# Nanobody substitutions against the HERC2 DOC domain

The target is the DOC domain of mouse HERC2, an E3 ubiquitin-protein ligase.

Target sequence: FCGRSGKQLKRCHSSQPGMLLDSWSRMVKSLNVSSSVNQASRLIDGSEPCWQSSGSQGKHWIRLEIFPDVLVHRLKMIVDPADSSYMPSLVVVSGGNSLNNLIELKTININQTDTTVPLLSDCAEYHRYIEIAIKQCRSSGIDCKIHGLILLGRIRAEEEDLAAVPFLASDNEEEEDD

The binder, a 119-residue nanobody, starts as: EVQLVESGGGLVKPGGSLRLSCAASGFAFSKYDLFWFRQAPGKEREFVSAILKSSVLIYADSVKGRFTISRDNAKNSLYLQMNSLRAEDTAVYYCVTNILRNGKLREYWGQGTLVTVSS

Co-folded model of the target and the binder:
């Protein structure tokens, strides 16, 4: 009599309107860093002590490869004022669909008392790659310490899912119950 | 007890391919990050690649685009597909994991498998 409810399954599970994502495995395919790659997992799993760069001043970066169907809802960086000259003070966030063609999205100055630094929010465009470039650290520090990243993603719902169709007649049914 | 046993190393010409395997036992394989490291003669050990418990992949710049890390949880096995091999890839390759015990991460290393890339 009625066994069709395809769109209802999505509505029944609408515990996350707008398809928010907080799982790294669903949002990010790969992570790359400028240095200290053996510590890079600390950026996403929160393990101590932190990711500490090794290299030239102003040449430190973190790159995320985002899955194609994910929009960045929130990206934040965790820093620690106790890190002194290792604390970042200026970062540039870039995005794009090719590492050769990244476009600067935002430049952020970090205050000496910050602990969580908002980097991006509510991105309207898909970015296959997001790069966080640490341009300066406090007191002209050479290397930086980053204590983690916070990423929330959003899958843009298809128009069909968003409409939450109030009724779809089965293929050839013309009868409607009011 | 944790055991990691690498295999698949050998002699290969530049431009060739090899697939390394690491058989793991003694821990909950899917719950931990898994790593490949390598050590060339006379050099320090060098990070190659990782597959995190979240399935996020990490590659050293020197191997990105040429090497592919993967795992098979049903076989408790970690793999490294190495393509477009170069002389500088010559090294002993190690399978590595960090297991949390008593609030500290402890490193476990396999015995290594030798990869030689030579004309």
């Amino acid at each position: 009599f009625c066994g069709r409810s395809g769109k209802q399954l999505k509505r029944c599970h609408s515990s996350q309107p707008g398809m928010l994502l907080d799982s790294w495995s669903r949002m990010v395919k790969s992570l790359n860093v400028s240095s200290s790659v053996n510590q890079a997992s600390r950026l996403i799993d929160g393990s101590e002590p932190c990711w500490q760069s090794s290299g030239s001043q102003g040449k430190h970066w973190i790159r995320l490869e985002i899955f194609p169907d994910v929009l960045v809802h929130r990206l934040k960086m965790i820093v620690d004022p106790a890190d002194s000259s290792y604390m970042p003070s200026l970062v540039v966030v870039s995005g794009g669909n090719s590492l050769n063609n990244l476009i600067e999205l935002k430049t952020i100055n970090i205050n000496q008392t910050d602990t969580t630094v908002p980097l991006l929010s509510d991105c309207a465009e898909y970015h296959r790659y997001i790069e966080i470039a640490i341009k300066q650290c406090r007191s002209s520090g050479i290397d930086c310490k980053i204590h983690g990243l916070i990423l929330l993603g959003r899958i843009r719902a298809e128009e069909e899912d968003l409409a939450a169709v109030p009724f779809l007649a089965s293929d050839n049914e013309e009868e409607e119950d009011d | 007890e944790v055991q990691l046993v690498e295999s698949g190393g050998g002699l290969v010409k530049p431009g060739g391919s090899l697939r390394l395997s690491c058989a793991a036992s003694g821990f909950a394989f899917s719950k931990y990050d898994l790593f490949w490291f390598r050590q060339a003669p006379g050099k320090e050990r060098e990070f190659v690649s990782a597959i995190l418990k979240s399935s996020v992949l990490i590659y050293a710049d020197s191997v990105k685009g040429r090497f592919t890390i993967s795992r098979d949880n049903a076989k408790n096995s970690l793999y490294l597909q190495m393509n477009s091999l170069r002389a500088e890839d010559t090294a002993v390759y190690y399978c590595v994991t960090n297991i949390l015990r008593n609030g500290k991460l402890r490193e476990y290393w396999g015995q290594g498998t030798l990869v030689t890339v030579s004309s």

The target site includes a strand from K29 to N32, helical residues such as W24, S25, V37, N38, A40, S41, I44 and D45, and loop residues V28, S47 and E48.

All structures and binding effects here are computed; none is measured. Numbering is sequential along each chain, substitutions are always in the binder, and CDR1 to CDR3 are its variable loops.

## Mutant 1: D33N, L105R

Judge the D33N, L105R mutant: does binding to the target drop?

Prediction: Yes, it probably drops. CDR1 loses a negative charge and CDR3 gains a positive one. Neither this mutant nor the start can be placed reliably on the target, so contacts offer no explanation. The start is kept.

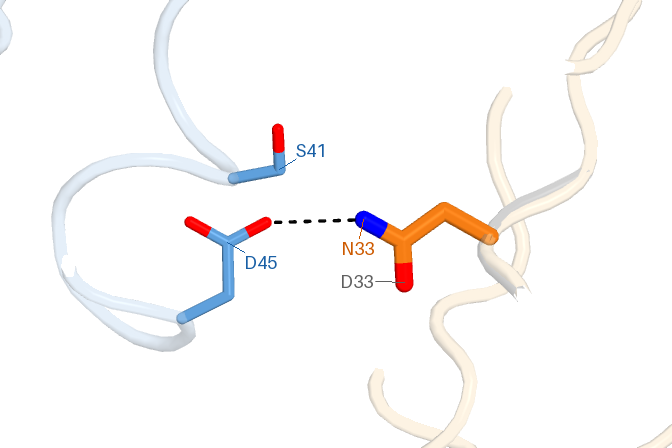
D33N near target S41 and D45, with the old binder laid onto the new pose (old side chain gray, new orange, target residues blue). These views use one predicted model apiece and draw its polar contacts as dashes; a bond that most other predictions lack is treated as absent in the text.

## Mutant 2: D33N

Would you expect D33N alone to loosen the binder's hold?

Prediction: Yes, it loosens. Asparagine keeps the size of the CDR1 aspartate without its charge, but that alone yields no dependable pose to interpret. The start remains the best design so far.

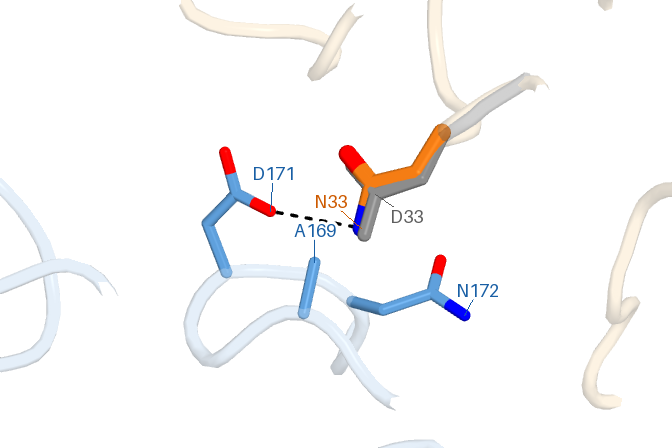
D33N near target A169, D171 and N172, with the old binder overlaid on the new pose.

## Mutant 3: D33N, L34M

How does D33N with L34M stack up against the start on binding?

Prediction: Behind it. A flexible methionine replaces the branched leucine beside the new CDR1 asparagine. The binder's placement stays uncertain, leaving the loss unexplained, and the pair is dropped.

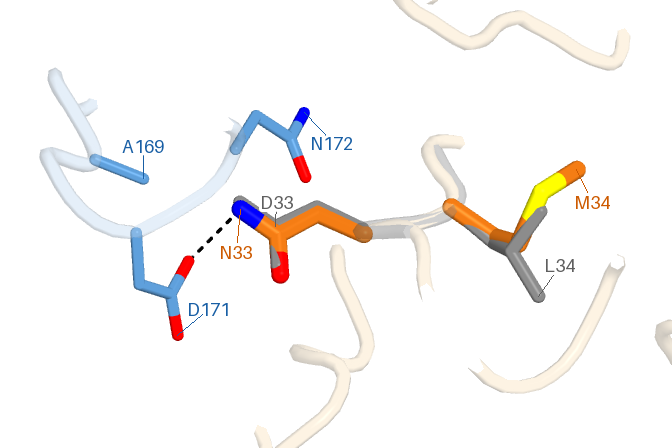
D33N and L34M near target A169, D171 and N172, with the old binder overlaid on the new pose.

## Mutant 4: D33N, R106Y

Would the nanobody bind better or worse after D33N and R106Y?

Prediction: Worse. CDR1 loses its aspartate while CDR3 trades a positive arginine for an aromatic ring. Again there are no trustworthy contacts to read, and the start stays.

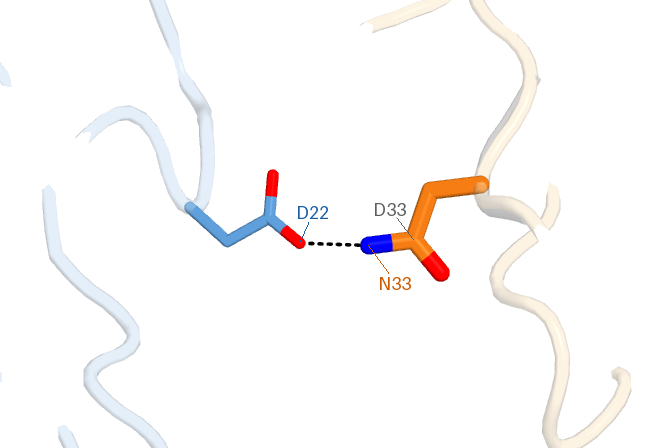
D33N near target D22, with the old binder overlaid on the new pose.

## Mutant 5: D33N, R101E, L105R, R106Y

A quick check on D33N, R101E, L105R and R106Y: gain, loss or wash?

Prediction: Gain. The binder now takes a defined pose, with its N33 hydrogen-bonding to target D45. An amide can donate a hydrogen bond to that carboxylate, which the original aspartate would be expected to repel. In CDR3, E101 and Y106 make no lasting target contact, and R105 sits near the like charge of target R42.

D33N alone ranks worse, so its value seems to depend on its company. R101E is the only newcomer, but L105R and R106Y are also paired for the first time, so none earns sole credit. All four carry forward.

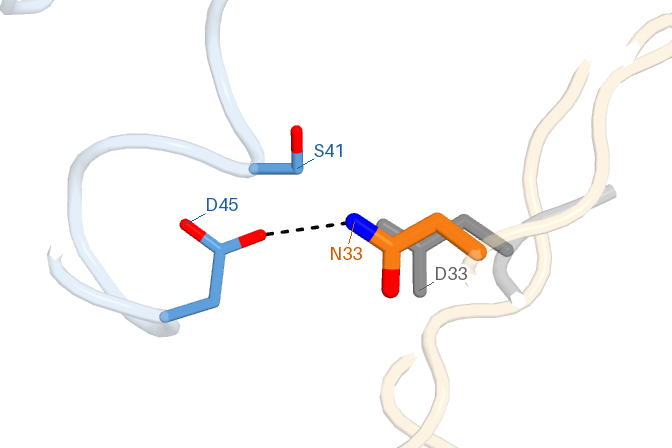
D33N with target S41 and D45.

## Mutant 6: N33L, S54L, S55G, I58M

Is the N33L, S54L, S55G, I58M mutant worth pursuing for binding?

Prediction: No, it binds far worse and loses its defined pose. Leucine cannot make binder N33's hydrogen bond to target D45. In CDR2, the old I58 rests against target L31, A40 and S41, while the two serines only graze the target. Disturbing positions 33 and 58 is a plausible cause, though neither is isolated. Mutant 5 stays.

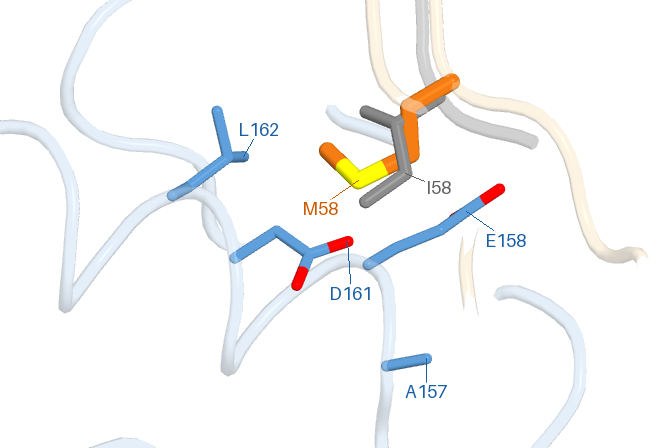
I58M near target A157, E158, D161 and L162, with the old binder overlaid on the new pose.

## Mutant 7: N33T, S54V, I58K, L100Y

Judge N33T, S54V, I58K and L100Y together: does binding drop?

Prediction: Yes, sharply, and no reliable pose remains. The shorter threonine may not reach target D45, and lysine brings a charge to the largely nonpolar patch around target L31 and A40. Binder S54 has little contact to lose and L100 no steady contact, but their replacements could also contribute. Mutant 5 is kept.

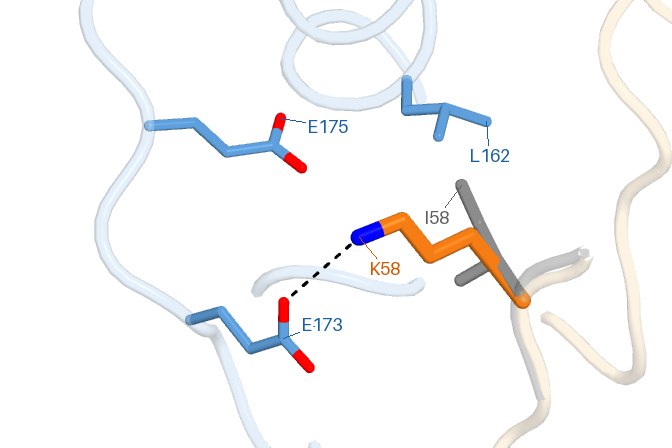
I58K near target L162, E173 and E175, with the old binder overlaid on the new pose.

## Mutant 8: Y59F

Would you expect Y59F to loosen the binder's hold?

Prediction: No, it tightens it. This CDR2 ring loses only its hydroxyl, and it brushes target N32 and V37 both before and after. The contacts do not explain the gain. Y59F carries forward.

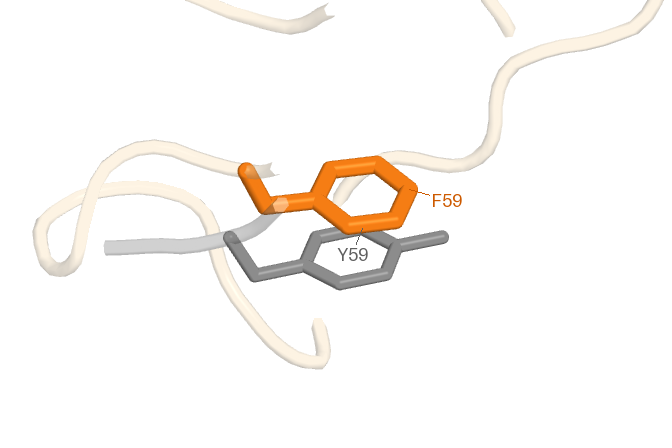
Y59F, with no target residue close enough to draw.

## Mutant 9: R105Y

How does R105Y stack up against the best design so far?

Prediction: Far behind it. In mutant 8, this CDR3 arginine hydrogen-bonds to target S47 and forms a salt bridge with target E48. With tyrosine, the pose becomes uncertain. As the only substitution, it suggests that a long, positive side chain suits this acidic loop. The binder keeps R105.

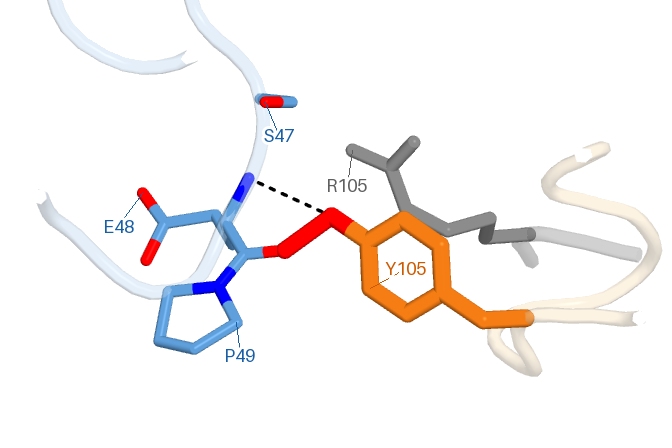
R105Y with target S47, E48 and P49.

## Mutant 10: K53E, V56E

Would the nanobody bind better or worse after K53E and V56E?

Prediction: Much worse, with no settled pose. Both residues lie in CDR2, where K53 lightly touches target D45 and V56 nestles against target W24, V28, S30, L31 and I44. One glutamate would face another acid, and the other would put a charge on a hydrophobic surface. Either could cause the loss, and neither is kept.

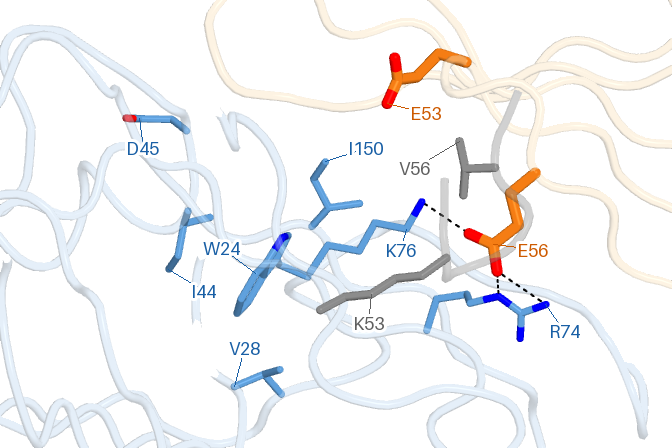
V56E and K53E with target W24, V28, I44, D45, R74, K76 and I150.

## Mutant 11: L34M, N98D, N102G

A quick check on L34M, N98D and N102G: gain, loss or wash?

Prediction: A slight gain. Position 34 in CDR1 and positions 98 and 102 in CDR3 make no persistent target contact before or after. The effect may be indirect, perhaps through loop shape. All three carry forward.

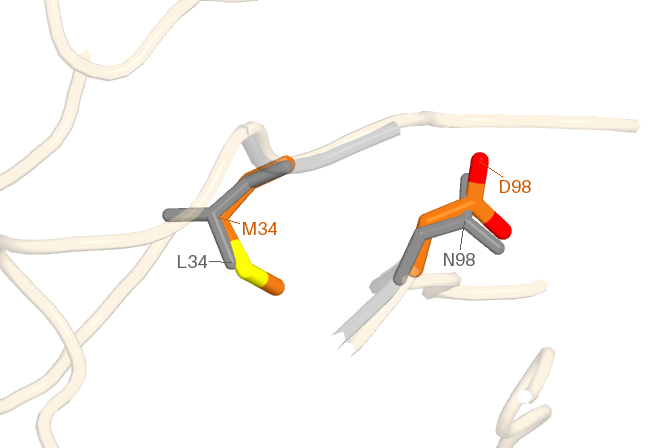
L34M and N98D, with no target residue close enough to draw.

## Mutant 12: V56T

Is V56T worth pursuing for binding?

Prediction: No, it binds slightly worse. The CDR2 valine lies against target V28, S30 and I44. Threonine, similar in shape, packs against target S30, L31 and I44 and hydrogen-bonds to the backbone of target V28. Binder S54 also gains packing with target W24 and S25, while binder L57 trades packing with target S30 for E173.

The new hydrogen bond may not repay the cost of taking a hydroxyl out of water. Valine stays.

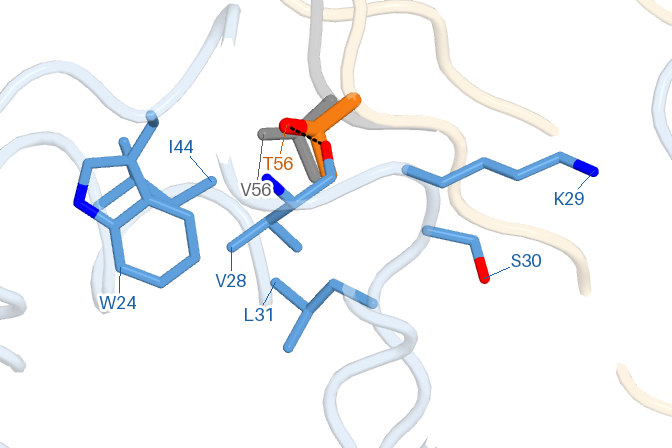
V56T with target W24, V28, K29, S30, L31 and I44.

## Mutant 13: A28T, N33D, S55G, K104Q

Judge A28T, N33D, S55G and K104Q together: does binding drop?

Prediction: Yes, steeply, and the pose is no longer dependable. N33D replaces the hydrogen-bond donor facing target D45 with a like charge, making it a natural suspect. Binder S55 only skims target S25 and K29, and binder A28 and K104 have no regular contact, but the four effects cannot be separated. Mutant 11 stays.

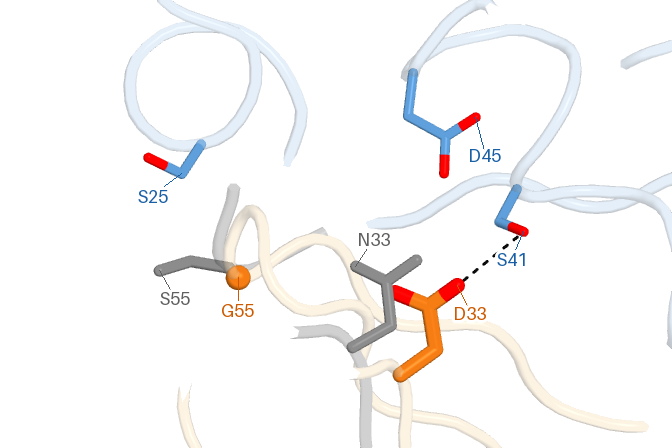
N33D and S55G with target S25, S41 and D45.

## Mutant 14: F35S, K53Y, L57T, R105D

Would you expect F35S, K53Y, L57T and R105D to loosen the hold?

Prediction: Yes, greatly, leaving no reliable pose. In CDR2, L57 forms backbone hydrogen bonds with target K29 and L31 and leans on target S30. Threonine retains those backbone groups but may pack differently. Binder F35, K53 and R105 make glancing contact with target S41, D45 and E48, respectively, so R105D could add repulsion. No single cause is isolated, and mutant 11 is kept.

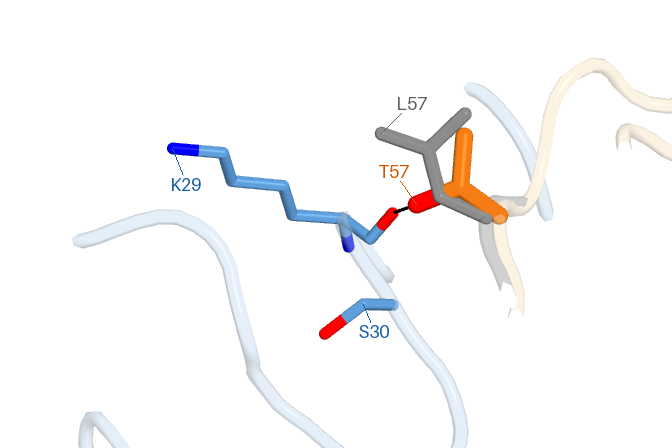
L57T with target K29 and S30.

## Mutant 15: F59Y, G102N

How does F59Y with G102N stack up against the best design so far?

Prediction: Ahead of it. Both substitutions restore starting residues. Either ring at binder position 59 just brushes target N32 and V37, and position 102 in CDR3 still lacks steady contact, so the interface does not explain the gain. Since Y59F is favored in mutant 8, either the preference depends on the surrounding sequence or G102N outweighs it. Both carry forward.

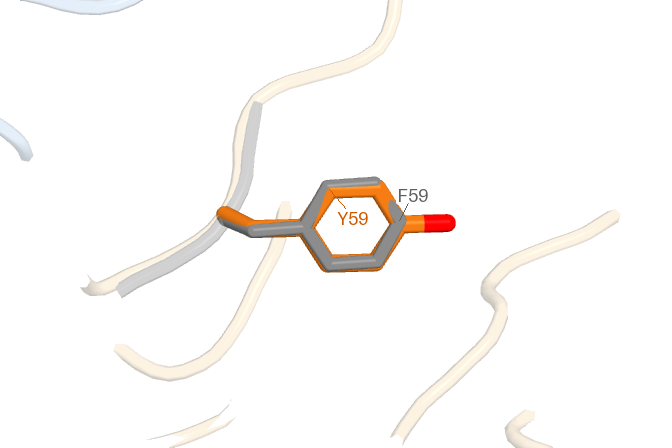
F59Y, with no target residue close enough to draw.

## Mutant 16: L52S, E101R, N102G, K104Q

Would the nanobody bind better or worse after L52S, E101R, N102G and K104Q?

Prediction: Worse. In CDR2, L52 fits against target S41 and I44, whereas the small, polar serine hardly reaches I44. The three CDR3 positions have no steady contact in either design. New hydrogen bonds link binder N33 to target S41 and binder R105 to the backbone of target E48. Lost packing may outweigh them, although the CDR3 substitutions could also matter. None is kept.

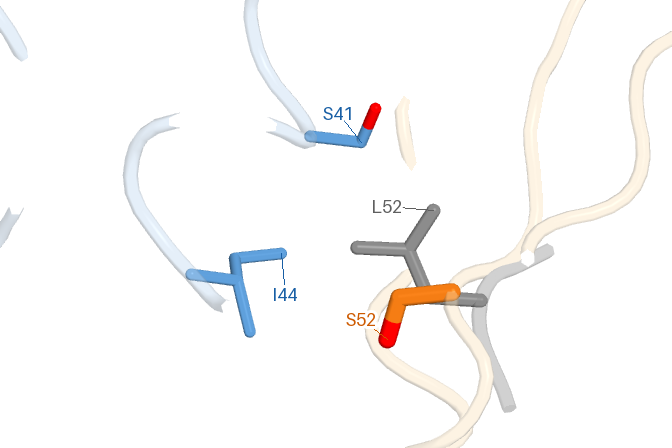
L52S with target S41 and I44.

## The best design and what the target favors

Mutant 15 is the best overall and is predicted to bind far better than the start, with moderate confidence in its modelled interface. It carries D33N, L34M, N98D, R101E, L105R and R106Y.

Final sequence: EVQLVESGGGLVKPGGSLRLSCAASGFAFSKYNMFWFRQAPGKEREFVSAILKSSVLIYADSVKGRFTISRDNAKNSLYLQMNSLRAEDTAVYYCVTDILENGKRYEYWGQGTLVTVSS

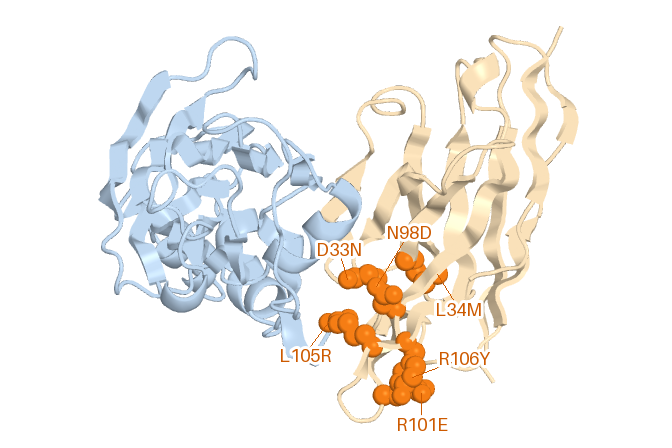
The final complex, with the target pale blue, the binder pale orange and side chains that differ from the start as orange spheres.

The predictions favor a hydrophobic CDR2 running along the target strand. Binder L57 pairs its backbone with target K29 and L31. Around it, aliphatic side chains supply the packing: binder L52 against target S41 and I44, binder V56 against target V28 and S30, and binder I58 against target L31, A40 and S41. The framework adds two aromatic rings, F37 on target N38 and F47 on target V37 and N38.

At the site's acidic edge, the predictions favor asparagine at binder position 33 to hydrogen-bond with target D45, though it gains only alongside the CDR3 substitutions. They also favor arginine at binder position 105 near target E48, even though that contact varies between models.

They weigh against acidic residues facing target D45 or E48, polar or charged replacements at binder positions 52, 56 and 58, and tyrosine at binder position 105. Of these warnings, only V56T and R105Y rest on single substitutions; the others are inferred from combinations.